Scientist: The target is a DUF695 domain-containing protein from Arcobacteraceae: MVNLDEHWKLKETKNINQMLRVREYLEPMQIISNKNLVVIIHKFHVADDIMFPDASCLAFFASFEQNHLKQLENEKKLLLVAVDIFEGEMKFYIYCDDTKQCIHDCISYLKSNPLYSIDFEIYNHDDFKTYKKLLLI

The starting binder is a nanobody: EVQLVESGGGLVQPGGSLTLSCAASGSIDSFVLLAWYRQAPGKKRELVAGILYGRFPFYMDSVKGRFTISRDNAKNSVYLQMNSLRAEDTAVYYCAALDGNDPNGIYWGQGTLVTVSS

Predicted structure:
Amino acid sequence: MVNLDEHWKLKETKNINQMLRVREYLEPMQIISNKNLVVIIHKFHVADDIMFPDASCLAFFASFEQNHLKQLENEKKLLLVAVDIFEGEMKFYIYCDDTKQCIHDCISYLKSNPLYSIDFEIYNHDDFKTYKKLLLI
Amino acid sequence: EVQLVESGGGLVQPGGSLTLSCAASGSIDSFVLLAWYRQAPGKKRELVAGILYGRFPFYMDSVKGRFTISRDNAKNSVYLQMNSLRAEDTAVYYCAALDGNDPNGIYWGQGTLVTVSS
């Protein structure tokens, strides 16, 4: 049983309808490697008064996190450190050693539902800088 | 496979309180999201509050500080405590459960009406 949720915190932010979860603790062995950041971005259509994904979108990406990302992390292929839902974007902040392999592994699952567009941002040698900024929020 | 039944709706005056209940026909332990949605007449169904991964309650800003979501795993139930009710809270409230083992596994209740009116 993987107990990753015990190290997570839902951040209180001043932004309207932002849901930001950040991992509070990383094992020292995880920090020695995994120096590159891949941000997976899904842009969702926001209704007039609602700046949040619909239930089907949430279900798909929750399954991605619960079933796929968690398995890849258990295999030590990547490290999910934050999930942010804000202003029409759902972002997964993932640290890894091999950005091309990380993207390939994530795409293999995400392309199973072409309804949801997926973009990637790559920050080689981020060295947990972005993660540290998210922790301070 | 799982049936959700809401109850506790009714007519209440502004500033009043109600507790909504959602009883599941089976275990709710494995759902990645347990949530309350609402739909006012002529509007789209919107998320109100949820419990993510069984641990992280969260609220839309329109209800934050007034509503509290909770769960009772022994009774397979989810609750929404609604305080300081306003006319804009008038809606049919739906319980939803998202199965983390099935990316299309969304279960909805039939809804319970909440009317906030003087």

Where do they meet?

Colleague: The structures are predictions, and every verdict on binding is computed from them rather than measured. Numbering runs sequentially along each chain, with no antibody scheme. The binder's CDR3 loop lies along a helical face of the target that includes A55, L58, A59 and S63. CDR2 covers the target's strand residues M19 and R21, while the framework meets target loops around N17 and F52.

Scientist: Call the best design so far the parent. What does the first round, V32->S/I106->R, do?

Colleague: It gives a poorer predicted binder. In the parent, V32 of CDR1 rests on target A62, and I106 of CDR3 on target A55, S56 and A59. The variant cannot be placed reliably. Polar or charged groups may suit this alanine-rich surface badly, but neither edit is tested alone.

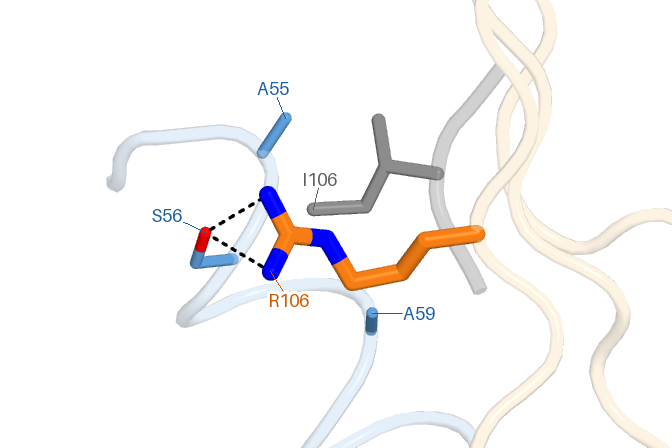
I106->R beside target A55, S56 and A59, with the old side chain gray, the new one orange and target residues blue. In every panel, a dashed line is a polar contact in that particular model; the text follows the consensus of the predictions, so the two can differ.

Scientist: What about L33->M/Y53->S/L98->Y/P103->L, across all three CDRs?

Colleague: The modelled interface deteriorates, leaving no trustworthy pose. The parent's Y53 lies against target D5, R21, E65 and Q66 and hydrogen-bonds to E65. Its L98 and P103 cover target L58, A59 and F60, while L33 only grazes L58. Losing a ring or crowding the helix could each be responsible.

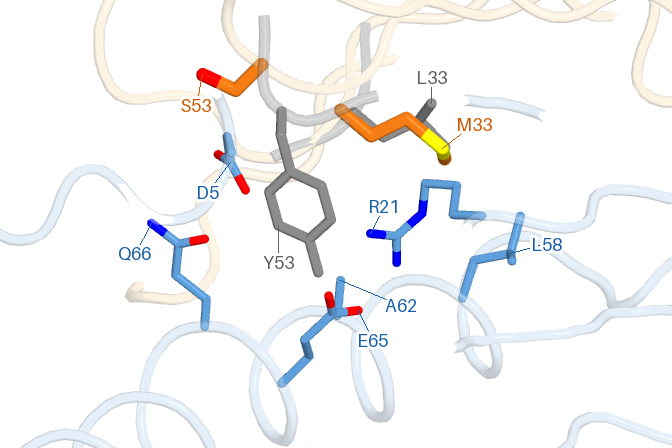
Y53->S and L33->M laid onto the parent's pose, near target R21, L58, E65 and Q66.

Scientist: And L33->Y/Y53->I/F58->Y/N101->D?

Colleague: This is also predicted to bind worse, and its placement is uncertain. Besides replacing Y53, it adds a hydroxyl to binder F58, which sits on target M19 and F52. Binder L33 and N101 have only marginal contacts in the parent. No single edit can be blamed.

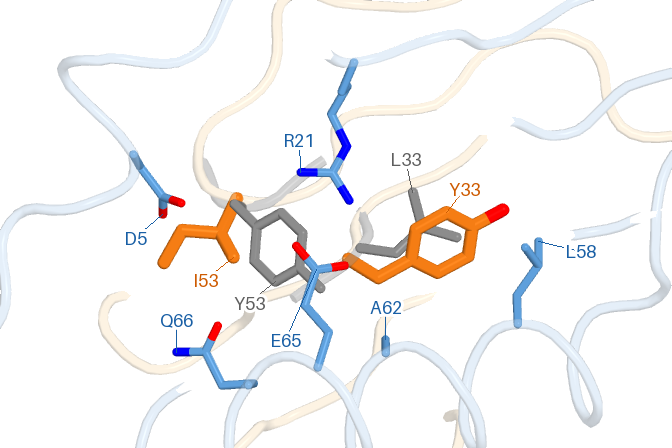
Y53->I and L33->Y overlaid on the parent's pose, with target R21, L58, E65 and Q66.

Scientist: How does Y53->S/F56->E, within CDR2, fare?

Colleague: It is a poorer predicted binder, again without a dependable pose. Two rings disappear: Y53, and F56, which lies against target W8 and R21. Glutamate could in principle pair with that arginine, but apparently nothing here makes up for the lost aromatic packing.

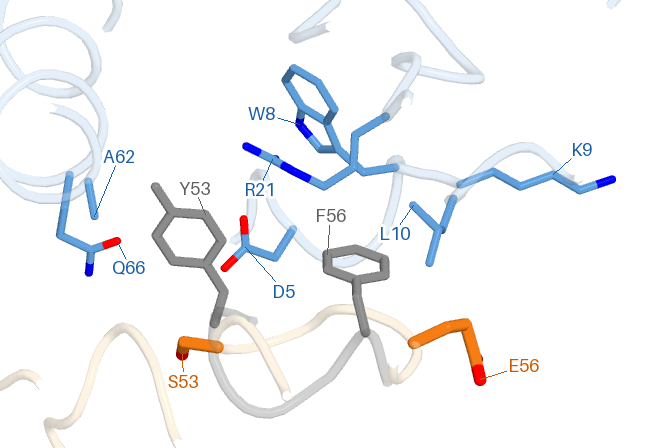
Y53->S/F56->E laid onto the parent's pose, near target D5, W8, R21 and Q66.

Scientist: What happens with L98->V/I106->V in CDR3?

Colleague: The modelled interface improves greatly, and this becomes the parent. V98 keeps target L58 and A59 and adds A55, while V106 retains only A55. The binder shifts, bringing its V32 and L33 onto target L58, and L33 onto target F52. Binder Y53 loses target E65, and binder L52 loses R21. Shorter hydrophobic side chains may let CDR3 seat better on the helix, though the credit belongs to the pair.

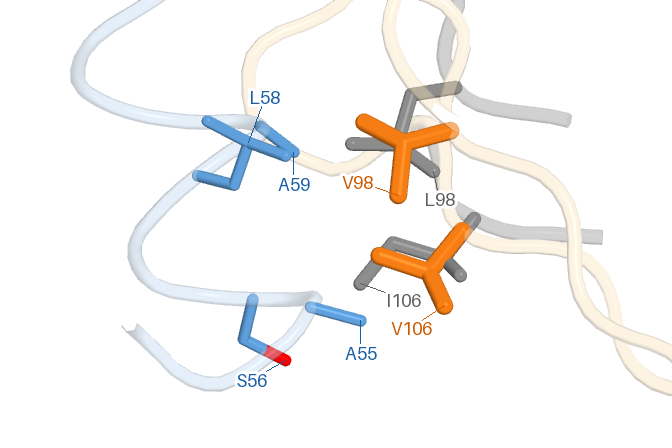
L98->V/I106->V against target A55, S56, L58 and A59.

Scientist: On that parent, what does F31->W/F58->Y do?

Colleague: The variant is predicted to bind worse. Binder position 31, in CDR1, has little contact either way. Binder F58 covers target M19, I50 and F52, whereas tyrosine keeps only F52, and neighbouring contacts rearrange. The hydroxyl may be unwelcome on this greasy patch, although its effect isn't isolated.

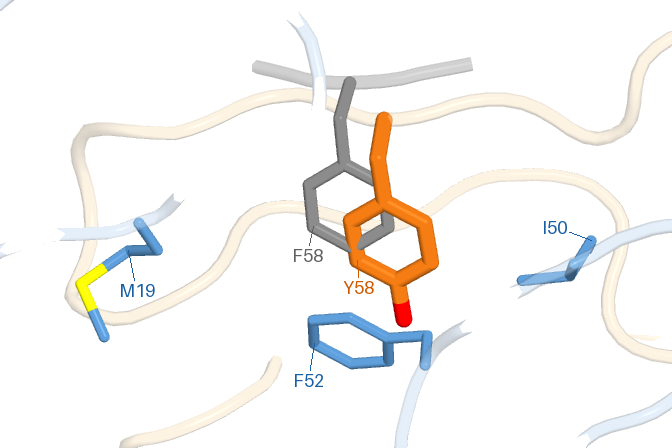
F58->Y beside target M19, I50 and F52.

Scientist: And the round with F31->W/V98->N/G100->I/D102->F?

Colleague: It yields a far poorer predicted binder. G100's backbone hydrogen bond to the backbone of target S63 is lost, and in a shifted pose I100 meets target Q66 and N67 instead. Polar N98 keeps target A59 but gives up A55 and L58. Neither new aromatic finds a firm contact, so I suspect positions 98 and 100.

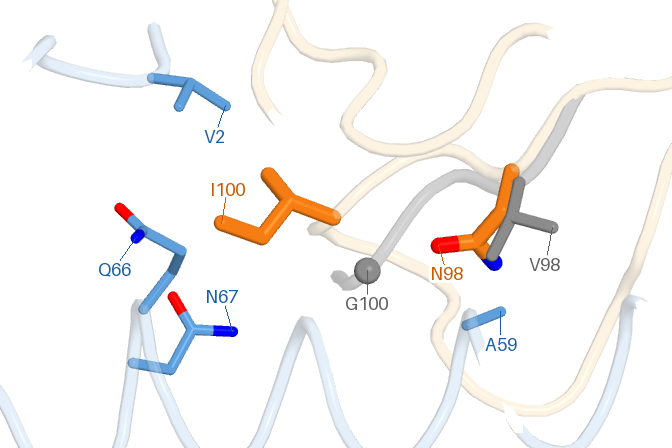
G100->I and V98->N near target V2, A59, Q66 and N67, with the parent laid onto the new pose.

Scientist: What about D102->G/G105->S in CDR3?

Colleague: The modelled interface deteriorates sharply, and no reliable pose emerges. Both original residues merely brush the target helix, so contacts don't explain it. Removing one glycine and adding another might change the loop's shape.

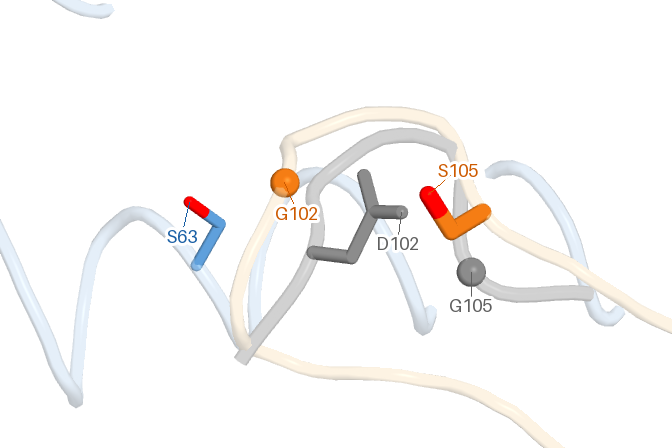
D102->G/G105->S near target S63.

Scientist: How about F58->V/G105->N?

Colleague: That is predicted to bind much worse, with no convincing placement. Valine probably cannot span target M19, I50 and F52 as the ring does. Binder G105 is also replaced again, so the loop may need that glycine, but neither round tests it alone.

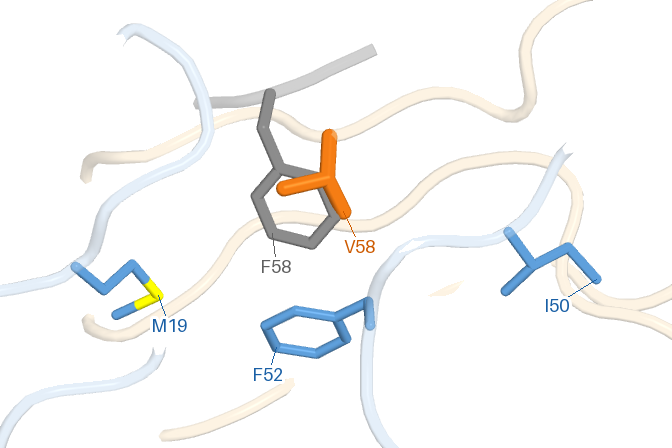
F58->V with target M19, I50 and F52.

Scientist: What does L52->F, in CDR2, do by itself?

Colleague: It makes a better predicted binder and is carried forward. The binder's new F52 keeps leucine's contacts with target M19 and the target's own F52, and also reaches I85 on a strand. The larger ring seems to fill this hydrophobic patch more completely.

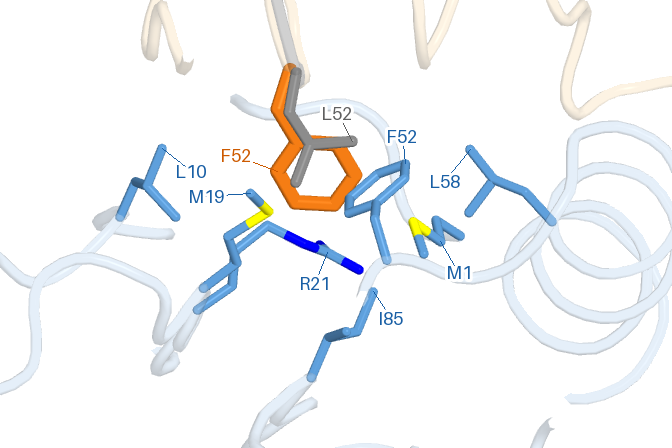
L52->F among target M19, R21, F52, L58 and I85.

Scientist: And R55->E, a charge reversal in the same loop?

Colleague: Predicted binding is essentially unchanged, so the parent stays. Arginine leans on target L4, while glutamate just skims L10. The sign of the charge appears to matter little here.

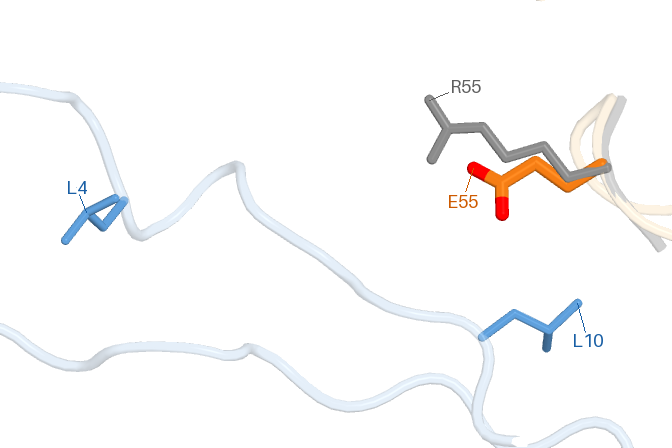
R55->E near target L4 and L10.

Scientist: What comes of F58->H?

Colleague: The modelled interface deteriorates. Histidine holds target F52 but lets go of M19 and I50. Binder L33 and L47 also lose target F52, and binder F52 loses I85. A smaller, more polar ring probably supports this hydrophobic cluster less well in this parent.

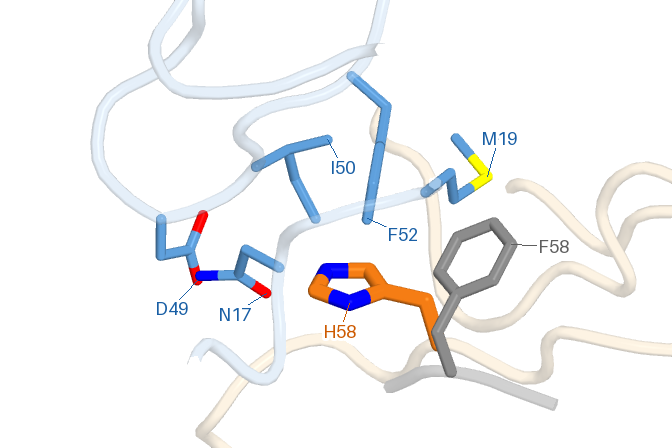
F58->H beside target N17, M19, D49, I50 and F52.

Scientist: And G100->L, in CDR3?

Colleague: It is a much poorer predicted binder. The backbone bond to target S63 goes, and leucine lies against target V2 and Q66 as the pose shifts. Some new contacts form, but binder V32, L33 and F52 each lose a hydrophobic partner. This single edit suggests that a side chain here keeps the backbone from approaching the helix.

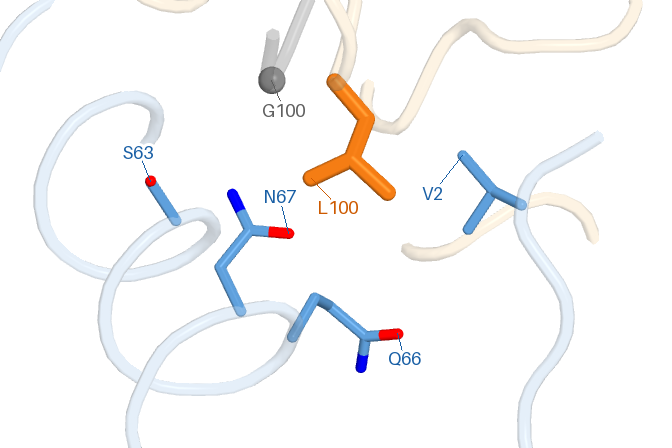
G100->L near target V2, S63, Q66 and N67, with the parent overlaid on the new pose.

Scientist: What about Y53->W/P57->L/F58->H/N101->S?

Colleague: The combination is predicted to bind better, and all four edits enter the parent. Y53 touches target V2, N3 and R21 and hydrogen-bonds to R21, whereas tryptophan spreads over M19, R21, L58 and I85. Binder F56 gains target N17, Q18 and F52, though V32, L33 and L47 each lose a contact. H58 sits on target M51 and F52, position 57 still has no steady partner, and S101 preserves a backbone bond to target N67. Tryptophan's hydrophobic reach is a plausible cause, but it isn't isolated. Since histidine alone is unfavourable, it may be tolerated here rather than helpful.

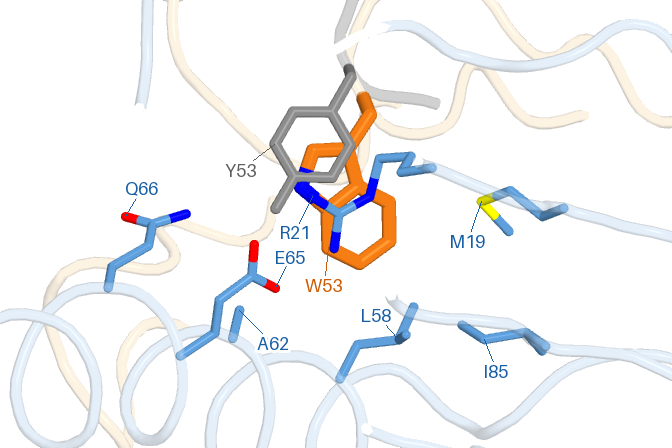
Y53->W among target M19, R21, L58, A62 and I85.

Scientist: How does F52->I/G100->A fare?

Colleague: The modelled interface deteriorates badly. Binder I52 keeps target M19 and F52 but misses L58, which the parent's ring now reaches. A100 trades the S63 backbone bond for one to target N67 and touches A62 and Q66. Even a methyl may be too much there, though the lost ring could contribute.

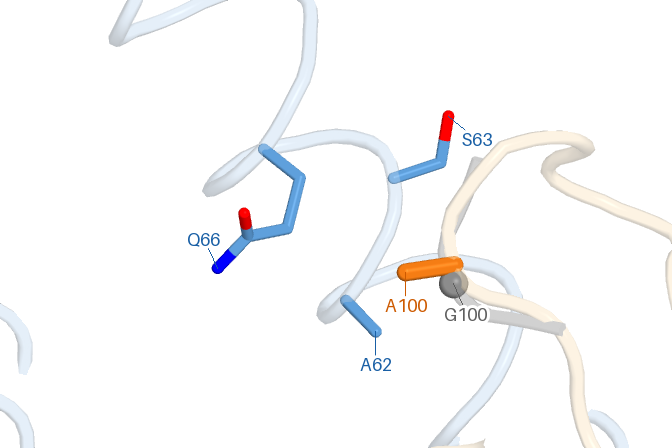
G100->A beside target A62, S63 and Q66.

Scientist: And R55->K/F56->S in CDR2?

Colleague: The result is a poorer predicted binder. Position 55 only grazes target L10 with either residue. Binder F56, however, covers target L10, N17, Q18, M19 and F52, and serine retains just M19, so losing the ring is the likelier cause.

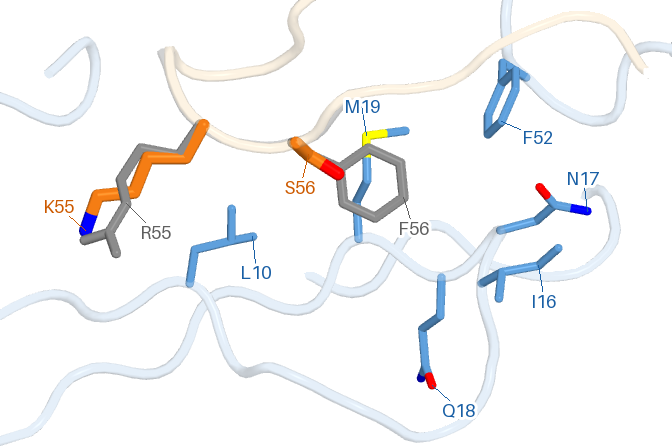
R55->K/F56->S with target L10, N17, Q18, M19 and F52.

Scientist: Which design comes out best overall?

Colleague: The one carrying L52->F/Y53->W/P57->L/F58->H/L98->V/N101->S/I106->V. Its interface is confidently modelled, and it is predicted to bind far better than the start. Its sequence is: EVQLVESGGGLVQPGGSLTLSCAASGSIDSFVLLAWYRQAPGKKRELVAGIFWGRFLHYMDSVKGRFTISRDNAKNSVYLQMNSLRAEDTAVYYCAAVDGSDPNGVYWGQGTLVTVSS

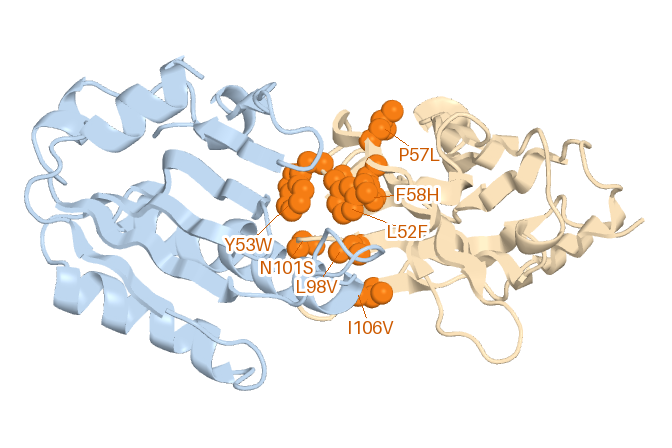
The whole final complex, with the target pale blue, the binder pale orange and side chains that differ from the start as orange spheres.

Scientist: So what does this target want from a binder?

Colleague: The predictions favor large aromatics in CDR2 and compact residues in CDR3. Binder F52, W53 and F56 surround target M19 and between them cover the target's L10, R21, F52, L58 and I85. Binder position 58 keeps a ring against target F52, with histidine appearing in an improved design only alongside other edits. Along the helix, the models favor the valine pair at binder 98 and 106 near target A55, and glycine at 100, whose backbone bonds to target S63. Binder S101 adds a backbone bond to target N67, and P103 rests on target F60 and S63.

The clearest thing to avoid is a side chain at binder position 100. Rounds with combined edits also argue, less directly, against stripping the CDR2 rings, putting polar residues at 32, 98 or 106, and replacing G105. Charge at binder position 55 makes little difference to predicted binding.